Reading an Antibody Interface: Mutations Against a DUF971 Domain-Containing Protein

The target was a DUF971 domain-containing protein from Paraburkholderia, possibly a single domain of it; DUF marks a domain of unknown function.

Target sequence: MNIPVIPVIPLELRAEGATLLLVWPDGARQRLAVAALRAACLCGPCRAARLRGMDPAKSIPADLTLTGVAPMGYGVQLVFSDGHDRGIYPWNWLENFPSTPAQTALTRPPGKVTSSAAPSSMPR

The binder was an antibody Fv, a heavy and a light variable domain, numbered here sequentially along each chain.

Starting design: VH: QVQLVQSGAEVKKPGASVKVSCKASGYTFEDSDIHWVRQAPGQGLEWMGEIIVIDGNVNYNEKFKSRVTMTRDTSTSTVYMELSSLRSEDTAVYYCAREEQKYSSFLWGQGTTVTVSS VL: DIQMTQSPSSLSASVGDRVTITCRASQGISRALAWYQQKPGKAPKLLIYSASKLQTGVPSRFSGSGSGTDFTFTISSLQPEDIATYYCQQTLGLPLTFGQGTKLEIK

In silico complex, binder last:
């Protein structure tokens, strides 16, 4: 039996330097590293590269920014400053996206995201 | 044991600048944004701006944008707020506040009293 | 900018009374609202986040409700240590803004 799921849609999306801020309807503010989003791109070519064992994080600058944010139905298209524009990120995927620098952490419950997981490649 | 410790009280003349420090401990410094909020004597709370610690990007309240500068030093886990061209109306307690990741709720420093008088 | 209007500006109540403070946003903010307590000479302290969720370590006599534009903060049984000024804050958009405050005194 399939039960329809209506995704929770953020109230606000802001590209702010090397981060994307999402404000959720329960008031949660989630800040995600743009480089981490690029590394986790869900498009076909990015998935194929990972299946070949390529590590996209090694080629992604830590200061990568967004040049476009285009909501579309169940998710958002993100256009990156490296020209990559093929990634569409579902809202529920973003809500559960880990904020850790490792970016391999499992999906967290909605509203429990921490920015302590920001990429370690930021200057100290 | 998250802690924000601010620099001590300042007395300034009109036209001068003040730079308040806010040293963070008890968490990974880059993981939270730092906000600055001021409170004039007997008055409410006024948001001045924020610094996104991970990359140093800032968002200022338009009221202060021409006079305020926020910076961070990751090597000392310290943020700074500088307010220039001080006037008597800038007499206030200045707070730094750590944004909890999830809800923009704040954990506050102890406050820094800045007095602007001739 | 999203303006936050608190009511009343001040009130007096007796120990044991139920105290209610309201906050109105100039536009819908869903549940992106926090309540703070500030005692004289001290930094504000978070009591309520996400309109109704109690911060860890805050006594259960404090509560919040509302969504959209109209929000209520309640102390179910006022205690002497609750003398303070209370502020609401919207957390949706920049600039982040506070209500003007409600000064609470004990009769």
């Amino acid at each position: 039996m399939n039960i329809p799921v209506i995704p929770v849609i953020p109230l606000e999306l802001r590209a702010e330097g090397a981060t994307l801020l999402l404000v959720w309807p329960d008031g949660a503010r989630q800040r995600l590293a743009v480089a981490a989003l690029r590394a986790a791109c869900l498009c076909g070519p990015c998935r194929a590269a990972r299946l070949r064992g390529m590590d996209p994080a090694k080629s992604i600058p830590a200061d990568l920014t967004l040049t476009g944010v285009a909501p579309m139905g169940y998710g958002v298209q993100l256009v990156f400053s490296d020209g990559h524009d093929r990634g569409i990120y579902p809202w529920n995927w973003l809500e559960n996206f880990p904020s850790t620098p490792a970016q391999t952490a499992l999906t967290r419950p909605p509203g429990k995201v921490t920015s302590s997981a920001a990429p370690s490649s930021m200057p100290r | 044991q998250v802690q924000l410790v601010q620099s001590g009280a300042e007395v300034k003349k009109p036209g001068a600048s003040v730079k308040v420090s806010c040293k963070a401990s008890g968490y990974t410094f880059e993981d939270s944004d730092i906000h600055w909020v001021r409170q004039a004597p007997g008055q409410g709370l006024e948001w001045m701006g924020e610094i996104i610690v991970i990359d140093g990007n800032v968002n200022y309240n338009e009221k202060f944008k021409s006079r305020v500068t926020m910076t961070r030093d990751t090597s000392t886990s310290t943020v700074y707020m500088e307010l220039s061209s001080l006037r008597s109306e800038d007499t206030a307690v200045y707070y730094c506040a750590r944004e909890e990741q999830k809800y923009s709720s704040f954990l506050w420093g102890q406050g820094t009293t800045v007095t602007v008088s001739s | 900018d999203i303006q936050m209007t608190q009511s009343p500006s001040s009130l007096s109540a007796s120990v044991g009374d139920r105290v209610t403070i309201t906050c109105r946003a100039s536009q819908g903010i869903s549940r992106a609202l926090a309540w703070y307590q500030q005692k004289p000479g001290k930094a504000p302290k978070l009591l309520i986040y996400s309109a109704s969720k109690l911060q860890t370590g805050v006594p259960s006599r404090f509560s919040g409700s509302g969504s959209g534009t109209d929000f209520t903060f309640t102390i179910s049984s006022l205690q002497p240590e609750d003398i303070a000024t209370y502020y609401c804050q919207q957390t949706l958009g920049l600039p982040l803004t506070f209500g003007q405050g409600t000064k609470l005194e004990i009769k």

Every structure and every outcome below was computed, and none was measured at the bench.

In the starting model, the antibody sat across the target's strands from L11 to R31 and the loops between them. The heavy chain supplied most of the charge. Its D33 and E50 formed salt bridges with target R31, although E50 also lay near target E16, a like charge. Heavy E99 paired with target R29, heavy D55 hydrogen-bonded to the backbone of target A18, and heavy N59 hydrogen-bonded to target E16. The light chain covered the other side: S30 and R31 met target P25, L92 packed against target L11 and V23, and L94 lay against target R14. Each mutant below was built on the incumbent, the best design so far, and compared with it.

1. The first mutant carried heavy Y103P and heavy S104Y, both in CDR-H3. Y103 had packed against target D26, G27 and A28, while S104 had hydrogen-bonded to target R29 and packed on it. In comparison to the incumbent, the binder carrying Y103P and S104Y showed a predicted loss of affinity for the target. The incumbent stayed as it was. The model could not place the new side chains reliably, so their contacts are unknown. One plausible reason is that proline has no aromatic ring to replace the broad surface of Y103.

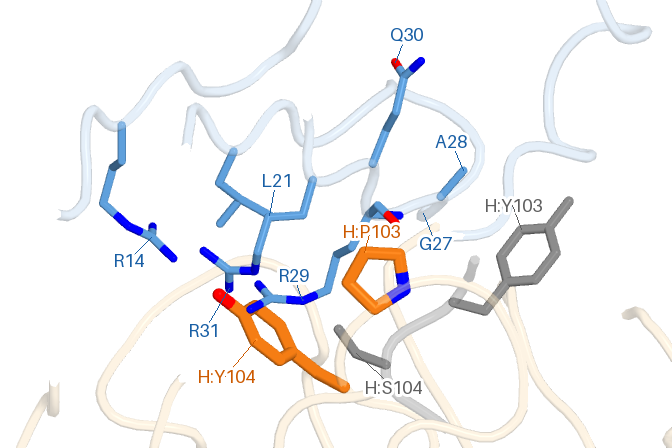
Heavy Y103P and S104Y laid onto the earlier design's pose, with the old side chains in gray, the new ones in orange and target residues including G27, A28 and R29 in blue. These views use one predicted model apiece and draw its polar contacts as dashes; only those that persist from model to model count as bonds in the text.

2. The next mutant combined heavy S104W with light L92Y. S104 had its hydrogen bond and packing at target R29; L92, in CDR-L3, rested on target L11 and V23. What S104W and L92Y did together, basically, was reduce predicted binding, and neither was kept. No trustworthy placement emerged for either new residue. Both mutations introduced large aromatic rings, which may have been too bulky for sites that had held a serine and a leucine.

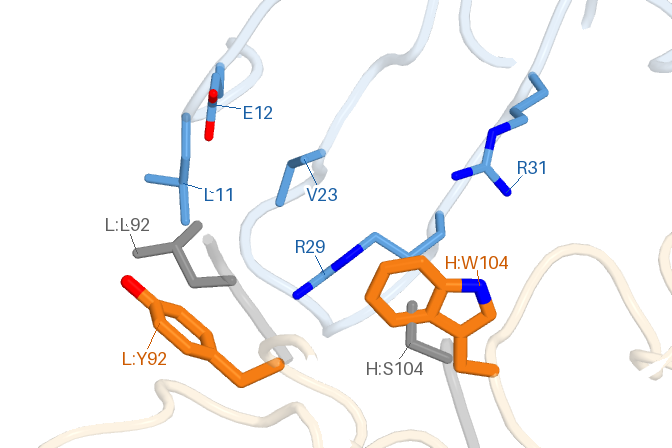
Light L92Y and heavy S104W, drawn with target L11, E12, V23, R29 and R31.

3. Heavy I52M and light R31Y came next. I52, in CDR-H2, had packed on target E16 and R31. Light R31, in CDR-L1, had shared a backbone-to-backbone hydrogen bond with target P25 and packed on target D26. Looking at I52M with R31Y, the predicted binding verdict was unfavorable, and the incumbent was retained. The new contacts could not be modelled with confidence. Tyrosine lacks arginine's positive charge, which may have suited the acidic D26, but the pair cannot be separated.

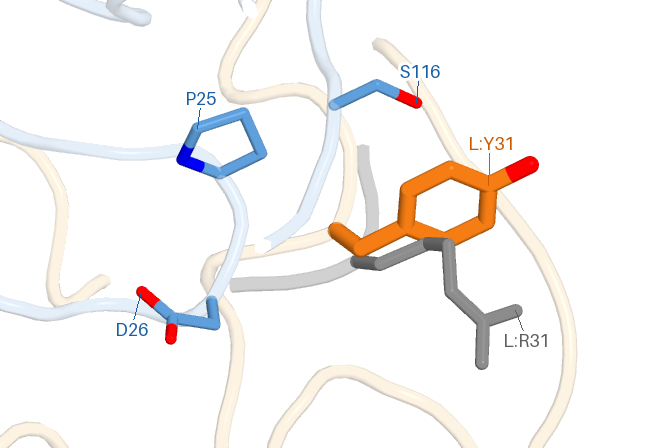
Light R31Y, drawn with target P25, D26 and S116.

4. This mutant paired heavy D31E with heavy Y103N. D31, in CDR-H1, had no steady contact with the target, whereas Y103 packed on target D26, G27 and A28. With D31E and Y103N tried together, binding to the target dropped, per the model, and both were set aside. Where the new side chains settled remained uncertain. Asparagine is smaller than tyrosine and not aromatic, so it probably offered less packing surface.

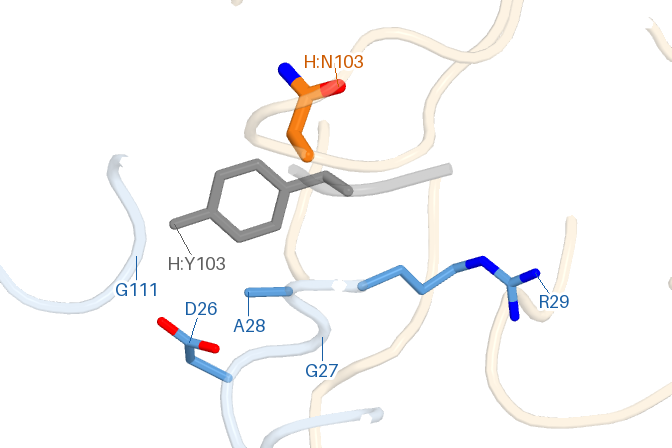
Heavy Y103N laid onto the earlier design's pose, drawn with target D26, G27, A28, R29 and G111.

5. Heavy Q101L and heavy K102R changed two neighbors in CDR-H3. Q101 had only grazed target R29 and Q30. K102 had packed on target A28 and shared a backbone-to-backbone hydrogen bond with target R29, while lying near the like-charged target K112. In comparison to the incumbent, the binder carrying Q101L and K102R showed a predicted gain in affinity for the target. Both mutations were carried forward in a new incumbent. The pose shifted: L101 now shared a backbone-to-backbone hydrogen bond with target R29 and packed on target R29 and R31, while R102 made only slight contact with A28 and R29. Leucine's nonpolar side chain may have helped by packing where glutamine had not, though the two mutations were not tested apart.

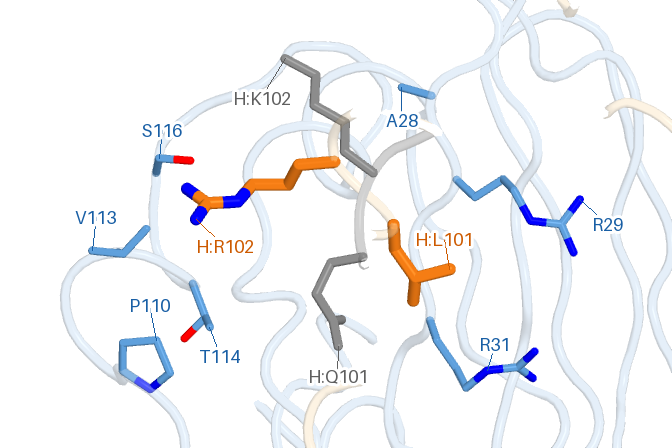
Heavy K102R and Q101L, drawn with target residues including A28, R29 and R31.

6. Heavy D33P and heavy S104Q were then introduced. D33 held a salt bridge with target R31, and in the shifted pose the side chain of S104 hydrogen-bonded to the backbone of target G27. What D33P and S104Q did, basically, was reduce predicted binding by a large margin, and the incumbent stood. The resulting contacts could not be resolved. Proline carries no charge, so it could not have kept the salt bridge, a likely part of the loss.

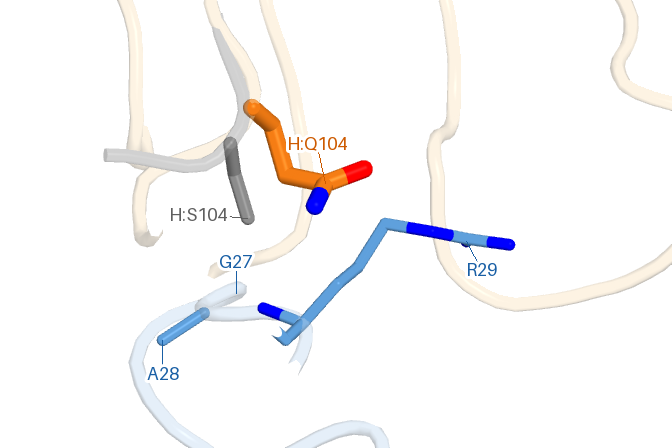
Heavy S104Q, drawn with target G27, A28 and R29.

7. Heavy D31M and heavy S104T followed. D31 merely brushed target T100, and S104 still hydrogen-bonded to the backbone of target G27. Looking at D31M with S104T, the predicted binding verdict was strongly unfavorable, and neither was adopted. The model gave no dependable view of the new contacts. Threonine keeps serine's hydroxyl and D31 had touched little, so the known contacts do not explain so large a drop.

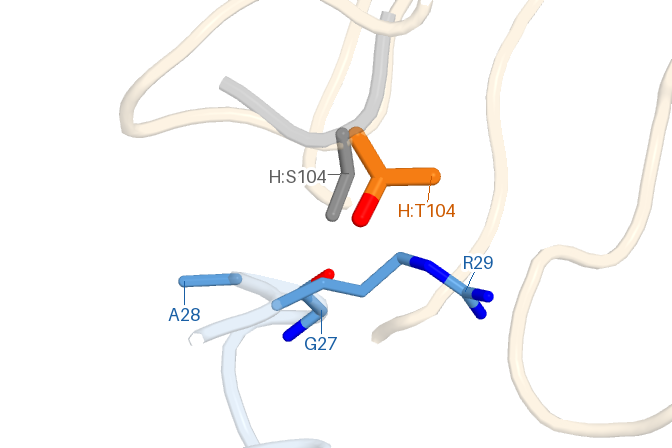
Heavy S104T laid onto the earlier design's pose, drawn with target G27, A28 and R29.

8. This mutant joined heavy N57Y, in CDR-H2, to light A32V, in CDR-L1. N57 had skimmed target E16 and G17; A32 had done little more at target P25 and G27. With N57Y and A32V tried together, binding to the target rose markedly, per the model, and the pair became part of the incumbent. Y57 now packed on E16 and G17, and V32 on target V23 and G27. Both new side chains were larger than the old ones and probably filled space left open, but their shares of the gain are unknown.

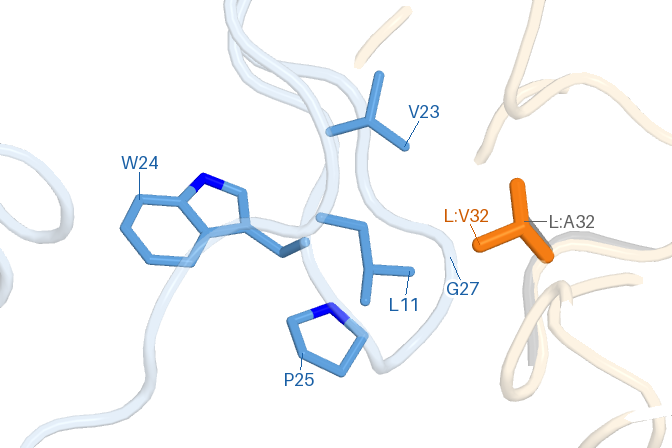
Light A32V, with the old binder laid onto the new pose and target L11, V23, W24, P25 and G27 drawn.

9. Heavy Y57N, which restored the original residue, was combined with heavy L101G. Y57 packed on target E16 and G17. L101 packed on target R29 and Q103 and shared a backbone-to-backbone hydrogen bond with R29. In comparison to the incumbent, the binder carrying Y57N and L101G showed a large predicted loss of affinity for the target, so Y57 and L101 remained. N57 again only skimmed E16 and G17, and G101 made no steady contact. Heavy Y103 regained its packing on target D26, G27 and A28, evidently without making up the difference. Both replacements were smaller, and lost packing is the likely cause.

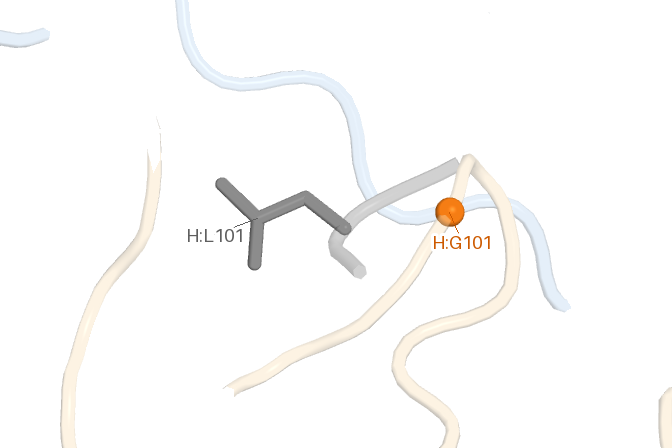
Heavy L101G, with the old binder laid onto the new pose and no target residue close enough to be drawn.

10. Four mutations arrived together: heavy I54Y and light K53Y, T91A and L92F. I54 had grazed target T19, and K53 had no steady contact. T91 gave a backbone hydrogen bond to target R29. L92 packed on target L11 and V23 and gave a backbone hydrogen bond to target R14. What this set did, basically, was reduce predicted binding, and none of the four was kept. Y54 packed on target A18, T19, A33 and A102, Y53 grazed target T114, and A91 kept its backbone bond. F92, however, kept only L11. As the pose shifted, heavy E99 lost its packing on R29, light R31 its bond with P25, and V32 its packing on V23. The new tyrosine contacts apparently did not repay these losses.

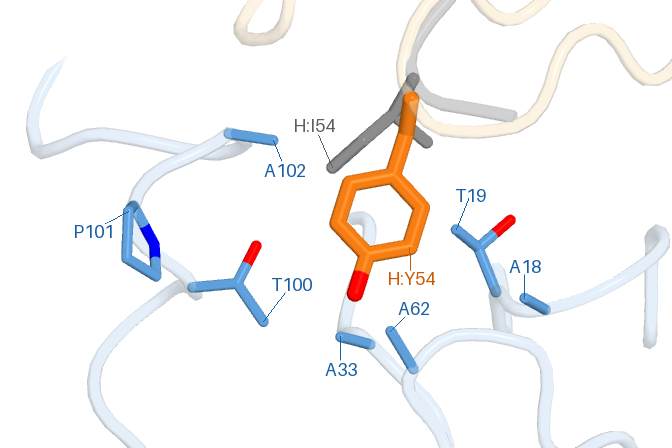
Heavy I54Y, drawn with target residues including A18, T19, A33 and A102.

11. Light S50Y and light L94Q were tested next. The side chain of S50, in CDR-L2, hydrogen-bonded to the backbone of target D26, and L94 packed on target R14. Looking at S50Y with L94Q, the predicted binding verdict was strongly unfavorable, and the incumbent was unchanged. Locally, Y50 looked busy: it hydrogen-bonded to the backbone of target P25 and packed on P25, D26 and G27. Q94 still packed on R14. Yet the pose shifted, and light S30 and R31 lost their contacts with P25. The bulk of tyrosine may have crowded them out.

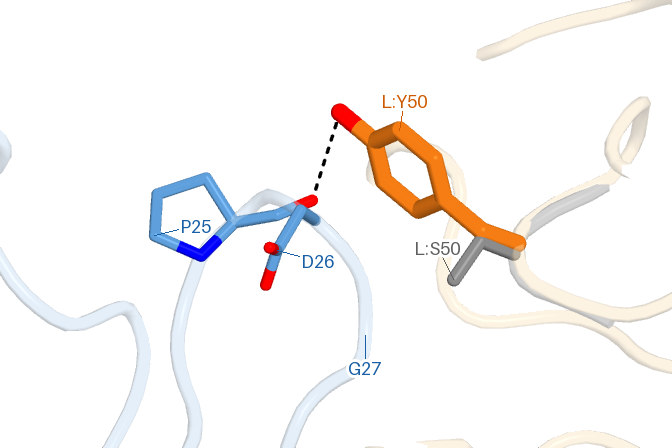
Light S50Y, with the old binder laid onto the new pose and target P25, D26 and G27 drawn.

12. Light L92F returned, now with light L94M. L92 packed on target L11 and V23 and gave its backbone hydrogen bond to target R14, on which L94 also packed. With L92F and L94M tried together, binding to the target dropped, per the model, and both leucines stayed. F92 packed on L11 and V23 but lost the bond to R14, and M94 hardly met R14. The pose shifted, with the same losses at heavy E99, light R31 and light V32 as in the earlier mutant carrying L92F. The larger phenylalanine may be the common cause, though neither mutant tested it alone.

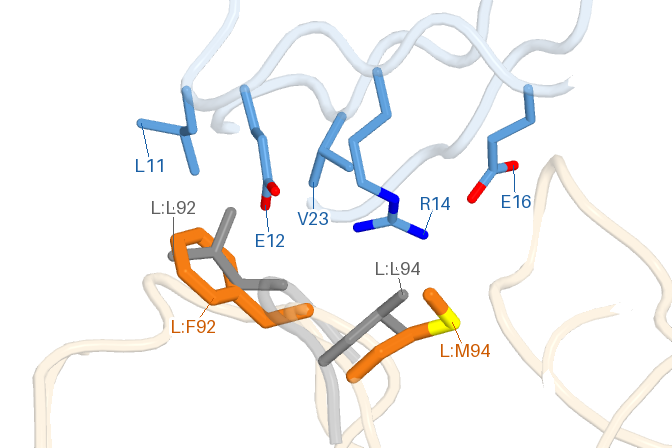
Light L92F and L94M, drawn with target L11, E12, R14, E16 and V23.

13. Heavy Y57G was paired with light L94T. Y57 packed on target E16 and G17, and L94 on target R14. In comparison to the incumbent, the binder carrying Y57G and L94T showed a large predicted loss of affinity for the target, and it was not adopted. The new arrangement could not be modelled reliably. Glycine has no side chain with which to replace tyrosine's packing, which probably contributed.

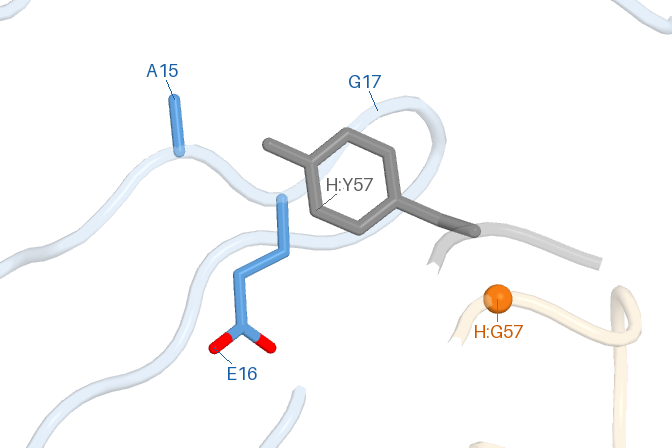
Heavy Y57G, drawn with target A15, E16 and G17.

14. The last mutant carried heavy D31E, E99D and S104G with light T91S. D31 grazed target P101. The other three met target R29: E99 through packing and a salt bridge, S104 through packing, and T91 through a backbone hydrogen bond. What this set did, basically, was boost predicted binding, and all four mutations were carried forward. E31 now grazed target T100, D99 kept the salt bridge, G104 gave a backbone hydrogen bond to R29, and S91 both hydrogen-bonded to R29 and packed on it. Light S50 exchanged its bond to D26 for packing on G27, and heavy L101 lost its backbone bond with R29. The new polar contacts at R29 may explain the gain, but no single mutation can be credited.

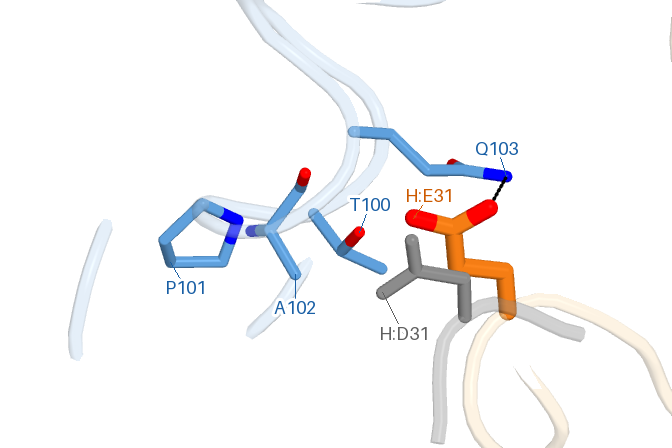
Heavy D31E, drawn with target T100, P101, A102 and Q103.

This last incumbent was the best design overall, predicted to bind far better than the starting one.

Final design: VH: QVQLVQSGAEVKKPGASVKVSCKASGYTFEESDIHWVRQAPGQGLEWMGEIIVIDGYVNYNEKFKSRVTMTRDTSTSTVYMELSSLRSEDTAVYYCARDELRYGSFLWGQGTTVTVSS VL: DIQMTQSPSSLSASVGDRVTITCRASQGISRVLAWYQQKPGKAPKLLIYSASKLQTGVPSRFSGSGSGTDFTFTISSLQPEDIATYYCQQSLGLPLTFGQGTKLEIK

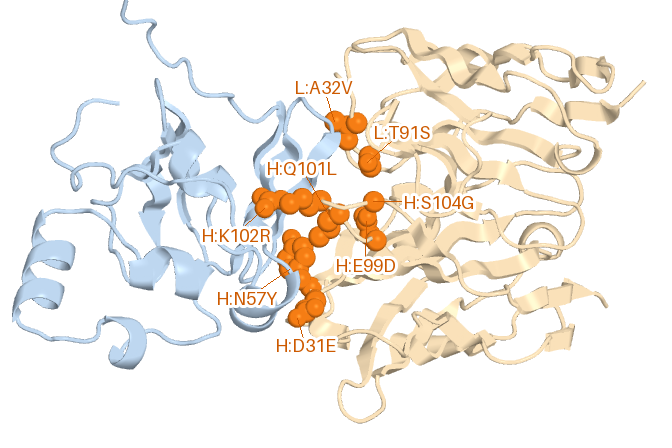
The whole final complex, with the target in pale blue, the binder in pale orange and the side chains that differ from the start as orange spheres.

Taken together, the predictions favor a binder that answers this target's arginines with acids and covers its strands with well-sized nonpolar groups. Heavy D33 should stay acidic to pair with target R31, and an acid at heavy 99 suits target R29; aspartate served there in the final design. At heavy 57, tyrosine is favored over asparagine or glycine for covering target E16 and G17, and at heavy 101 leucine is favored over glutamine or glycine. Heavy 104 seems to want a small residue: tyrosine, tryptophan, glutamine and threonine all appeared in weaker mutants, and glycine in a stronger one. On the light chain, valine at 32 suits target V23 and G27, and serine at 91 suits R29. Leucine is best kept at 92, against L11 and V23, and at 94, against R14. Serine at light 50 and arginine at light 31 also look worth keeping. The main thing to avoid is bulk that wins contacts locally but shifts the pose, as may have happened with tyrosine at light 50 and phenylalanine at light 92. Because every mutant combined at least two mutations, these preferences remain inferences, best checked one mutation at a time.